Q: What surface does the binder cover? It is a 64-residue minibinder against a serine dehydratase-like alpha subunit domain-containing protein from Bacillota.

Target: MNGCELPVVINSGSGNQGITCSIPVIEYAKELKASKEKLYRALALSNLTSIHQKHGIGTLSAYCGAVSAGAGAGAGIAYLTDGSFEAVEHTVVNTLAIVSGIVCDGAKASCAAKIASSVDAAIMGLSMYKDGQAFHGGDGIVMNNIEETIKGISKIGKDGMRETNNEIIKLMVENH

Starting binder: QETLFELFTRALIGEPDPEKTLEELERIIDDFDDDDDDDDDDDDNEEFKEEAREFLEQLRELFQ

Co-folded model of the target and the binder:
């Protein structure tokens, strides 16, 4: 690896979420022999999706940022492999449906694993889309489109996890 | 109404000129106003815009 230890970076990427989210997109671009411009567009889509998804949740939520990283990776990978809006949309929705239960407990030791799990869910979500299997409006927390689904998840994370966040803080205080 | 996700995704997928893509993304981010009924805070919008703008500067360097 020309000075890049990608799997190791993912395992230790606690302080640089943008680079960690981008690694799976870069690996897919290499495999597909994508042009540099297509790679840069995939990275833009990945990062803007992650930023957008986490925006509605707020700063004091138990909702784990690894989920946003997985959603972003899924968007970028769907763009690289399919390129349609529908592939991107369904992959992100599938990812969010699979992993939006992951909570943030402040443990750096598990952070990399939560990110890797969310990226694996994104890859599964794209595979589901390719097989004609997508979550639809009415499937649990999935709404009729991606933006309504993101809004619903943001409300869960911001308002719905308030008690979850309080309990996590209590446990962390008790451990120290 | 077109959503933020739809706007930036369609710009990235659909506009072949990278300079026009960046200009459109900047416009989308600058015009963003999450003014819904769910008690969203205007300060949260500003934090989003700052983070997205920082990323767009990095992206601009990547395009040259």
């Amino acid at each position: 690896m020309n000075g890049c230890e990608l799997p190791v970076v993912i395992n230790s990427g606690s302080g640089n979420q943008g680079i960690t989210c981008s690694i799976p997109v870069i690996e897919y671009a290499k495999e597909l022999k994508a042009s540099k411009e297509k790679l840069y567009r995939a990275l833009a889509l990945s990062n803007l999706t992650s930023i957008h998804q986490k925006h509605g949740i707020g700063t004091l939520s138990a909702y784990c940022g690894a989920v946003s990283a997985g959603a972003g990776a899924g968007a970028g990978i769907a763009y690289l492999t399919d390129g349609s809006f529908e592939a991107v949309e369904h992959t992100v929705v599938n990812t969010l449906a699979i992993v939006s239960g992951i909570v943030c407990d402040g443990a750096k030791a598990s952070c990399a694993a939560k990110i890797a799990s969310s990226v694996d869910a994104a890859i599964m979500g794209l595979s589901m889309y390719k097989d004609g299997q997508a979550f639809h409006g009415g499937d649990g927390i999935v709404m009729n489109n991606i933006e309504e689904t993101i809004k619903g998840i943001s409300k869960i994370g911001k308002d719905g996890m308030r008690e979850t966040n309080n309990e996590i803080i209590k446990l962390m205080v008790e451990n120290h | 109404q077109e959503t933020l996700f739809e706007l930036f995704t369609r710009a990235l997928i659909g506009e072949p000129d990278p300079e026009k893509t960046l200009e459109e993304l900047e416009r989308i981010i600058d015009d963003f106003d999450d003014d819904d009924d769910d008690d969203d805070d205007d300060d949260d919008n500003e934090e989003f815009k700052e983070e997205a703008r920082e990323f767009l500067e990095q992206l601009r360097e990547l395009f040259q």

A: A mostly helical face, with the target's A44, L45 and L48 in the middle, Y40 and R41 toward one end, H52 and H55 toward the other, and F85 and I146 alongside. All structures and binding effects here are computed, not measured. Substituted residues belong to the binder, and the partners they touch belong to the target. The best design so far is the parent sequence.

Q: The first step is L4->M, F8->E and F48->I. L4 touches H52; F8 covers L45, L48, T49 and H52; F48 meets I51, H52 and H55. Is predicted binding stronger or weaker?

A: Much weaker. M4 keeps H52, E8 touches L48 and hydrogen-bonds to H52, and I48 retains only H55. Putting a charge against leucine while shedding aromatic coverage is probably costly.

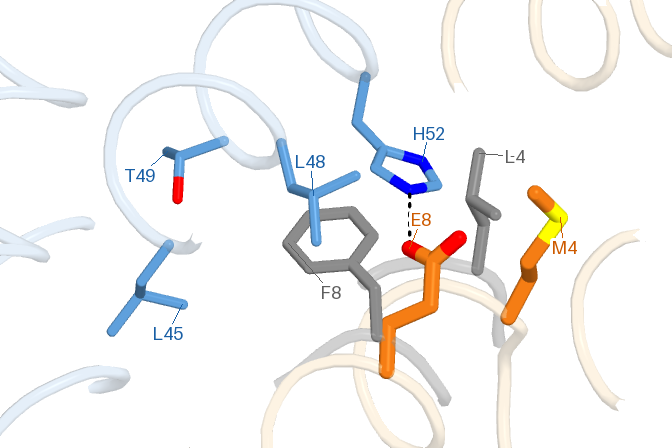
F8->E and L4->M near the target's L45, L48, T49 and H52, with old side chains gray, new ones orange and target residues blue. Each close-up shows one of several predicted models, with close polar atoms joined by dashes; the discussion ignores those that don't recur across predictions.

Q: Next come F8->I, L12->F and L25->F. F8 covers that same patch, L12 contacts R41, A44 and L45, and L25 touches L48. Does predicted binding drop?

A: Yes, sharply, and no reliable bound arrangement emerges. Two new rings may crowd the central helix, though no substitution can be blamed alone.

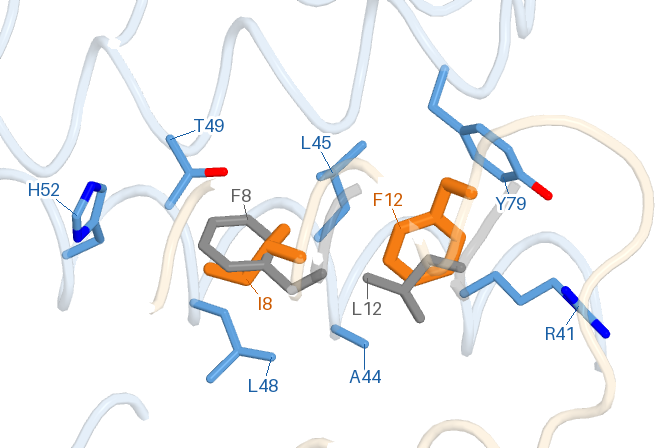
L12->F and F8->I near the target's R41, A44, L45 and L48.

Q: R10 rests against F85, and L62 against Y40. Are R10->K and L62->P beneficial in the model?

A: No, they are inconsequential. Both contacts persist, suggesting that neither demands its original side chain.

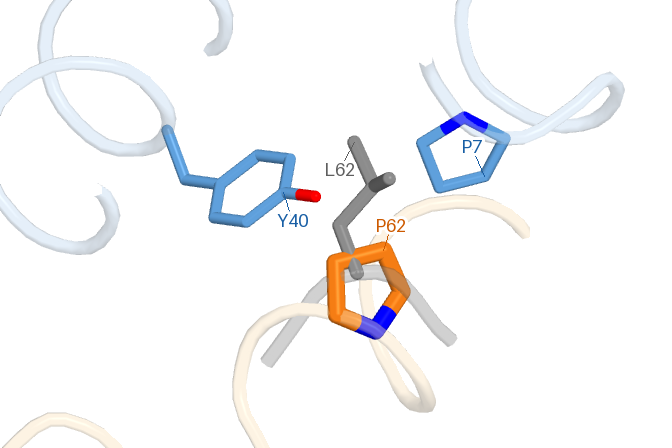
L62->P beside the target's P7 and Y40.

Q: L12 lies against R41, A44 and L45; E51 touches I51 and forms a salt bridge with K54. How would L12->V with E51->D change the interaction?

A: It likely wouldn't. V12 trades A44 and L45 for Y79, keeping its backbone hydrogen bond to R41. The shorter D51 loses the salt bridge, which may matter little.

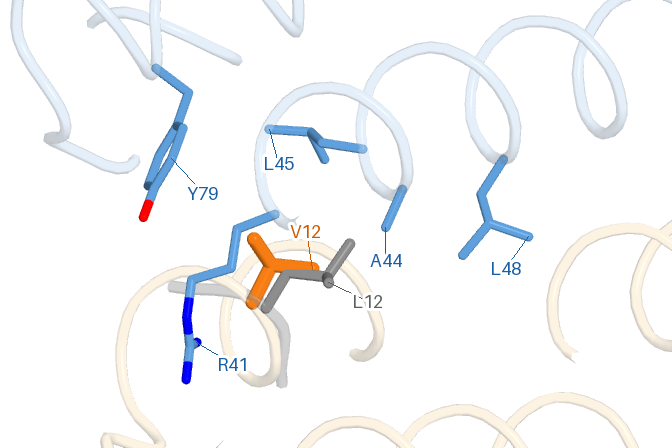
L12->V among the target's R41, A44, L45 and Y79.

Q: E47 has no steady partner, while L59 contacts Y40 and A44. Tell me if E47->A with L59->K compromises binding.

A: Yes, predicted binding is plainly weaker. A47 still has no partner, and K59 keeps only Y40. Lysine's charge probably suits this nonpolar spot poorly.

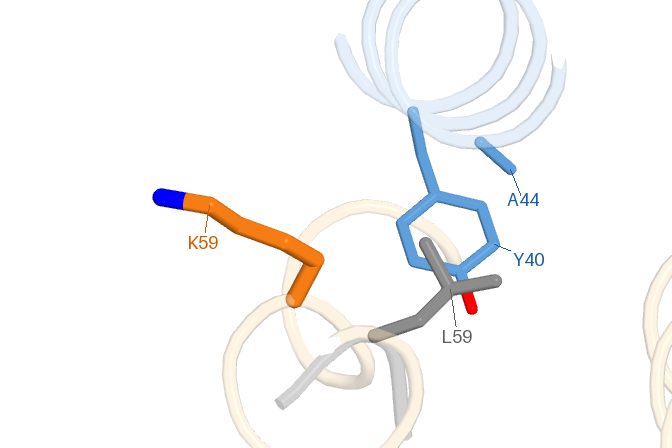
L59->K beside the target's Y40 and A44.

Q: Take T3->G, L12->V and P18->V. T3 hydrogen-bonds to E147, L12 contacts R41, A44 and L45, and P18 grazes E37 and R41. Stronger or weaker?

A: Plainly stronger by prediction, so this becomes the parent sequence. G3 nearly leaves E147, but the backbone of the binder's F5 now bonds to it. V12 touches R41, L45 and Y79, and V18 settles against E37 and Y40. That added packing may help, though the credit cannot be divided.

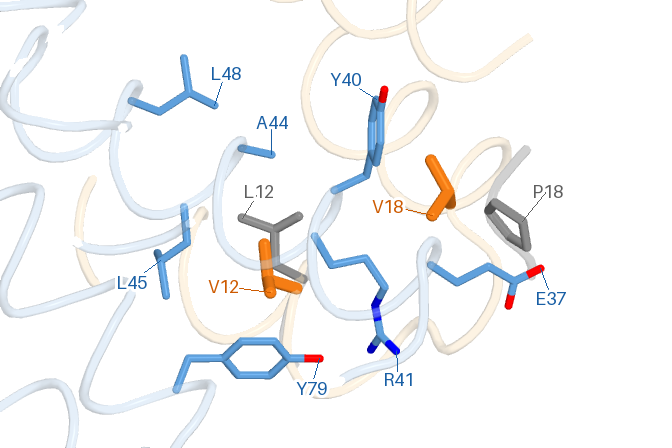
L12->V and P18->V near the target's E37, Y40, R41 and Y79.

Q: L25 touches L48, and F55 lies against I10, A44, N47 and L48. With L25->M and F55->Y, does modelled binding drop?

A: No, it holds steady. M25 adds A44, while Y55 hydrogen-bonds to N47 and the backbone of L43. Those bonds perhaps just offset its lost nonpolar contacts.

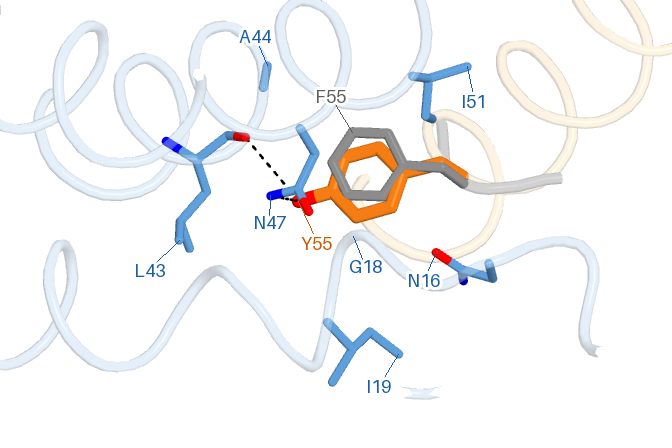
F55->Y near the target's G18, L43 and N47.

Q: T9 touches F85 and V88, D44 makes a backbone hydrogen bond with H55, and E47 has no steady partner. Do T9->S, D44->N and E47->A help?

A: They are predicted to make little difference. S9 keeps F85, while N44 and A47 only brush H55. The lost contacts seem peripheral. Tolerance of E47->A here also points toward L59->K as the earlier liability.

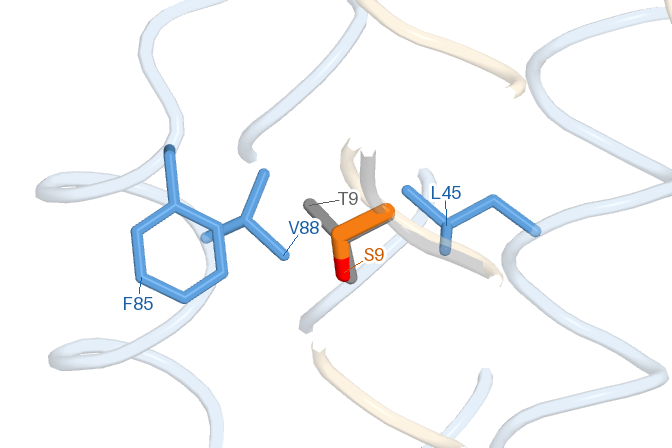
T9->S near the target's L45, F85 and V88.

Q: V12 contacts R41, L45 and Y79; L56 touches L48; L62 meets V9, I10 and Y40. How would V12->I, L56->N and L62->M change the interaction?

A: They would weaken it greatly, the model says. I12 exchanges Y79 for A44, N56 nearly loses L48, and M62 keeps only Y40. A polar amide replacing leucine beside L48 is a plausible cause, but it isn't isolated.

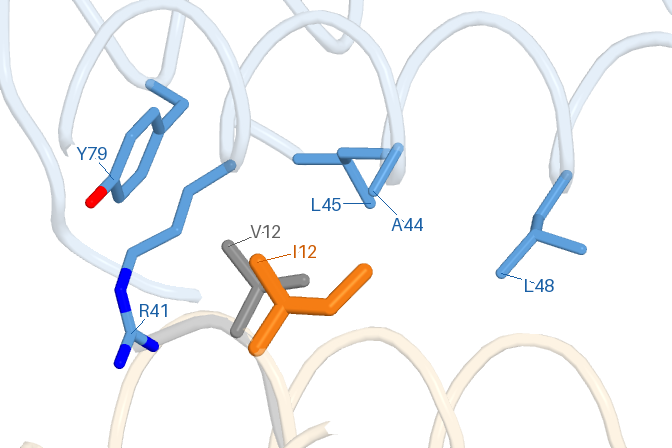
V12->I among the target's R41, A44, L45 and Y79.

Q: F5 nestles among T49, F85, V88, E89, V92 and I146, and Q58 skims the loop from V9 to S12. Do F5->Q and Q58->S compromise binding?

A: Yes, predicted binding falls steeply, leaving no trustworthy complex. Glutamine is probably too polar for that largely hydrophobic pocket.

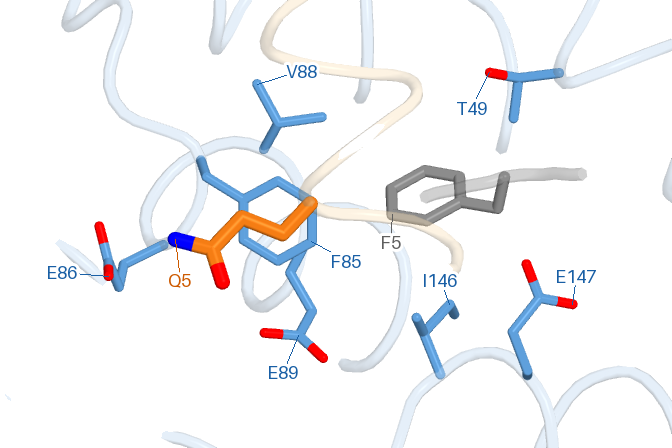
F5->Q, overlaid on the parent's pose, near the target's F85, V88 and I146.

Q: Now G3->R, F5->E and L25->Y. G3 hardly reaches E147, F5 occupies that pocket, and L25 touches L48. Stronger or weaker?

A: Far weaker in the prediction, with the binder's placement uncertain. Glutamate would bring charge into nonpolar surroundings near the target's acidic E89 and E147, though the bulky Y25 could also contribute.

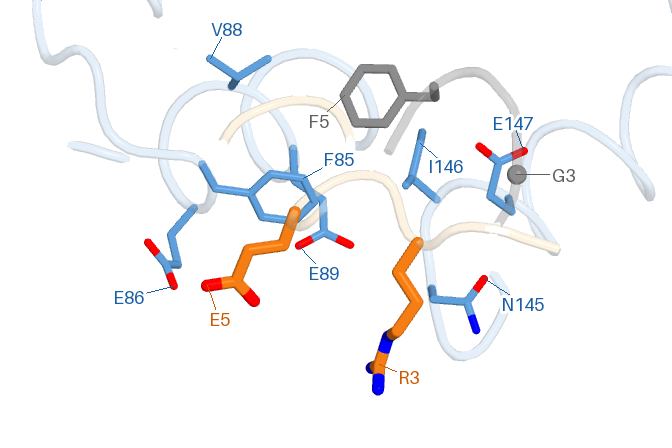
F5->E and G3->R, overlaid on the parent's pose, near the target's F85, E89, I146 and E147.

Q: F48 contacts I51, H52 and H55; E51 pairs with K54; F63 lies against K36, E37 and Y40. Does binding drop with F48->W, E51->Q and F63->W?

A: No, the prediction stays level. W48 keeps I51 and H55, and W63 keeps all its neighbours, suggesting room for larger rings. Q51 gives up the salt bridge, again without evident cost.

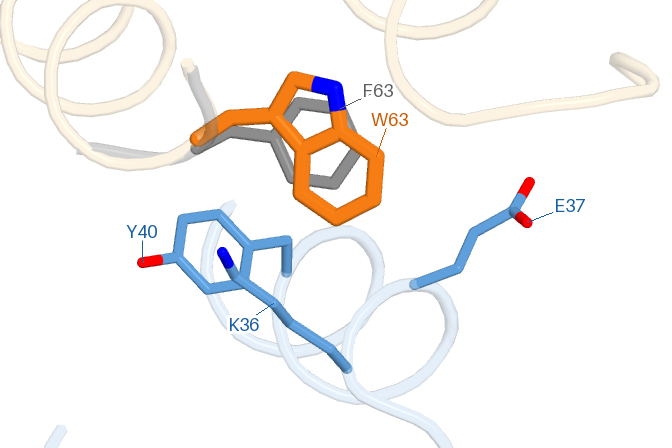
F63->W beside the target's K36, E37 and Y40.

Q: G3 grazes E147, F8 now touches only L48, and N45 brushes H55. Can G3->S, F8->M and N45->V be regarded as beneficial?

A: No, their predicted effect is negligible. S3 hydrogen-bonds to E147, M8 retains L48, and V45 has no steady partner. Methionine apparently supplies enough nonpolar surface here.

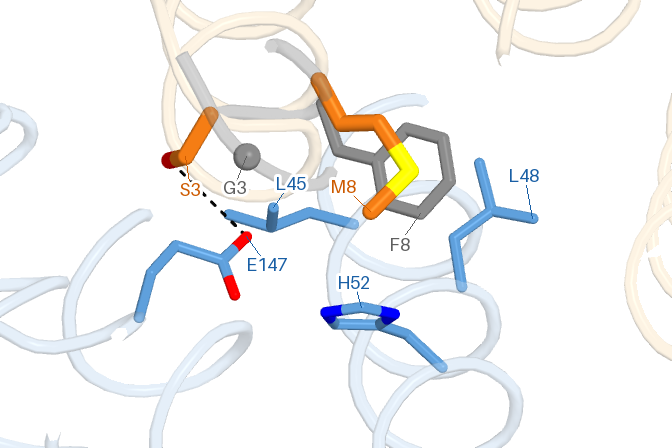
F8->M and G3->S near the target's L48, H52 and E147.

Q: F5 sits in the pocket by F85 and I146, and L25 against L48. How would F5->N with L25->V change things?

A: Predicted binding would weaken severely, and the model cannot place the binder dependably. A polar residue at position 5 is again suspect, although valine might also fall short of L48.

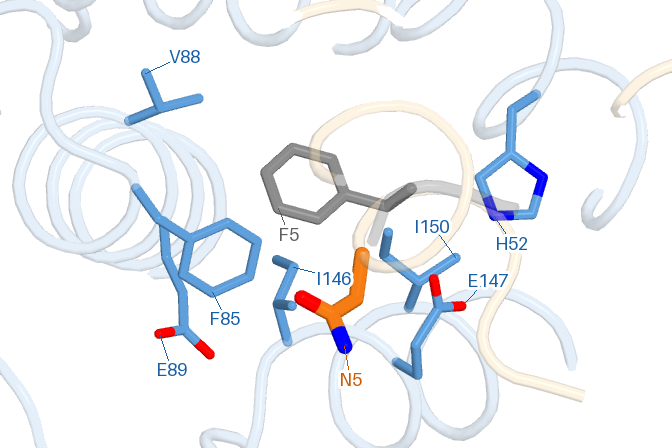
F5->N, overlaid on the parent's pose, near the target's F85, V88 and I146.

Q: F8 touches L48, D44 bonds through backbone to H55, and Q58 skims the loop around I10. Tell me if F8->W, D44->S and Q58->H compromise binding.

A: No, modelled binding is intact. W8 spreads over L48, T49 and H52, S44 only brushes H55, and H58 has no steady partner. Position 8 seems to accommodate bulk without rewarding it.

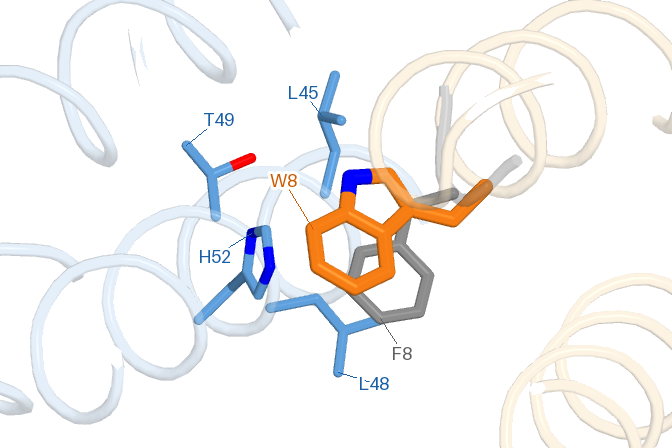
F8->W near the target's L48, T49 and H52.

Q: Consider F5->V and D17->N. F5 occupies the pocket by F85 and I146, and D17 sits near the like-charged E37. Stronger or weaker?

A: Plainly stronger, as computed, and both enter the parent sequence. V5 keeps just I146 and the backbone bond to E147. N17 lightly touches E37 and R41, and the binder's V18 gains a backbone bond to E37. Relieving charge repulsion may explain the gain, though neither substitution is tested alone. Position 5 appears to need nonpolar character more than size.

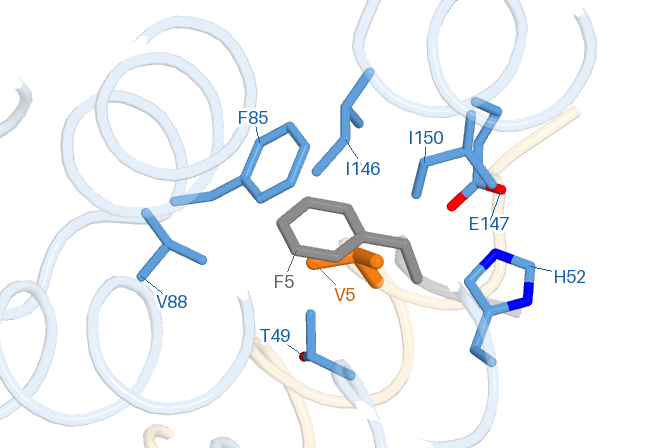
F5->V near the target's F85, V88, I146 and E147.

Q: E15 hydrogen-bonds through its backbone to R41, while D44 contacts H55 and pairs with K158. Does binding drop with E15->P and D44->E?

A: No, it is expected to hold. P15 preserves the R41 bond, presumably because proline still offers a backbone carbonyl. E44 loses H55 but keeps the salt bridge. The parent sequence stays.

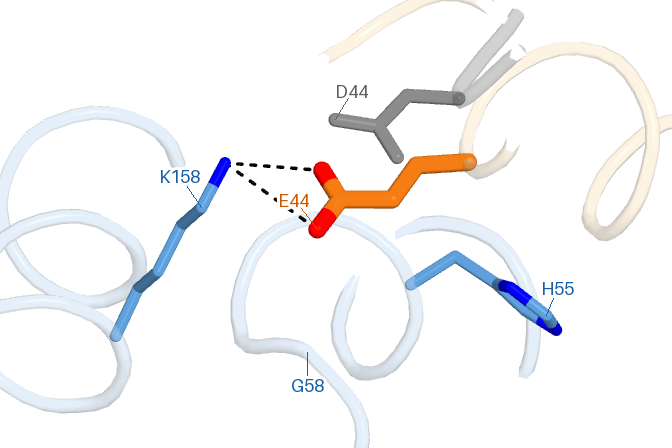
D44->E near the target's H55, G58 and K158.

Q: Which design comes out best overall?

A: The one carrying T3->G, F5->V, L12->V, D17->N and P18->V. It is predicted to bind far better than the start, with a confidently modelled interface.

Final binder: QEGLVELFTRAVIGEPNVEKTLEELERIIDDFDDDDDDDDDDDDNEEFKEEAREFLEQLRELFQ

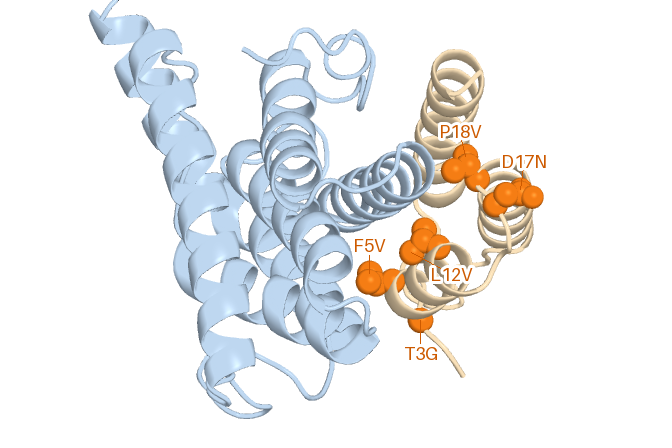
The whole final complex, with the target pale blue, the binder pale orange and side chains that differ from the start as orange spheres.

Q: What does this target want from a binder?

A: The predictions favor nonpolar coverage of its central helix: binder F8, L25, I29, F55 and L56 around L48, and L59 against Y40, L43 and A44. They favor valine at binder position 5 by I146, at 12 by L45 and Y79, and at 18 by E37 and Y40, with a neutral residue at 17. Aromatics at 48 and 63 cover the ends, while backbone hydrogen bonds engage the target's R41 and E147.

The salt bridge to K54 looks dispensable, and larger rings or extra hydrogen bonds bring no clear gain. The predictions argue against polar or charged side chains at binder positions 5, 56 and 59, an acid at 8, and possibly aromatics at 12 and 25. Since the substitutions all come in groups, these preferences remain inferences.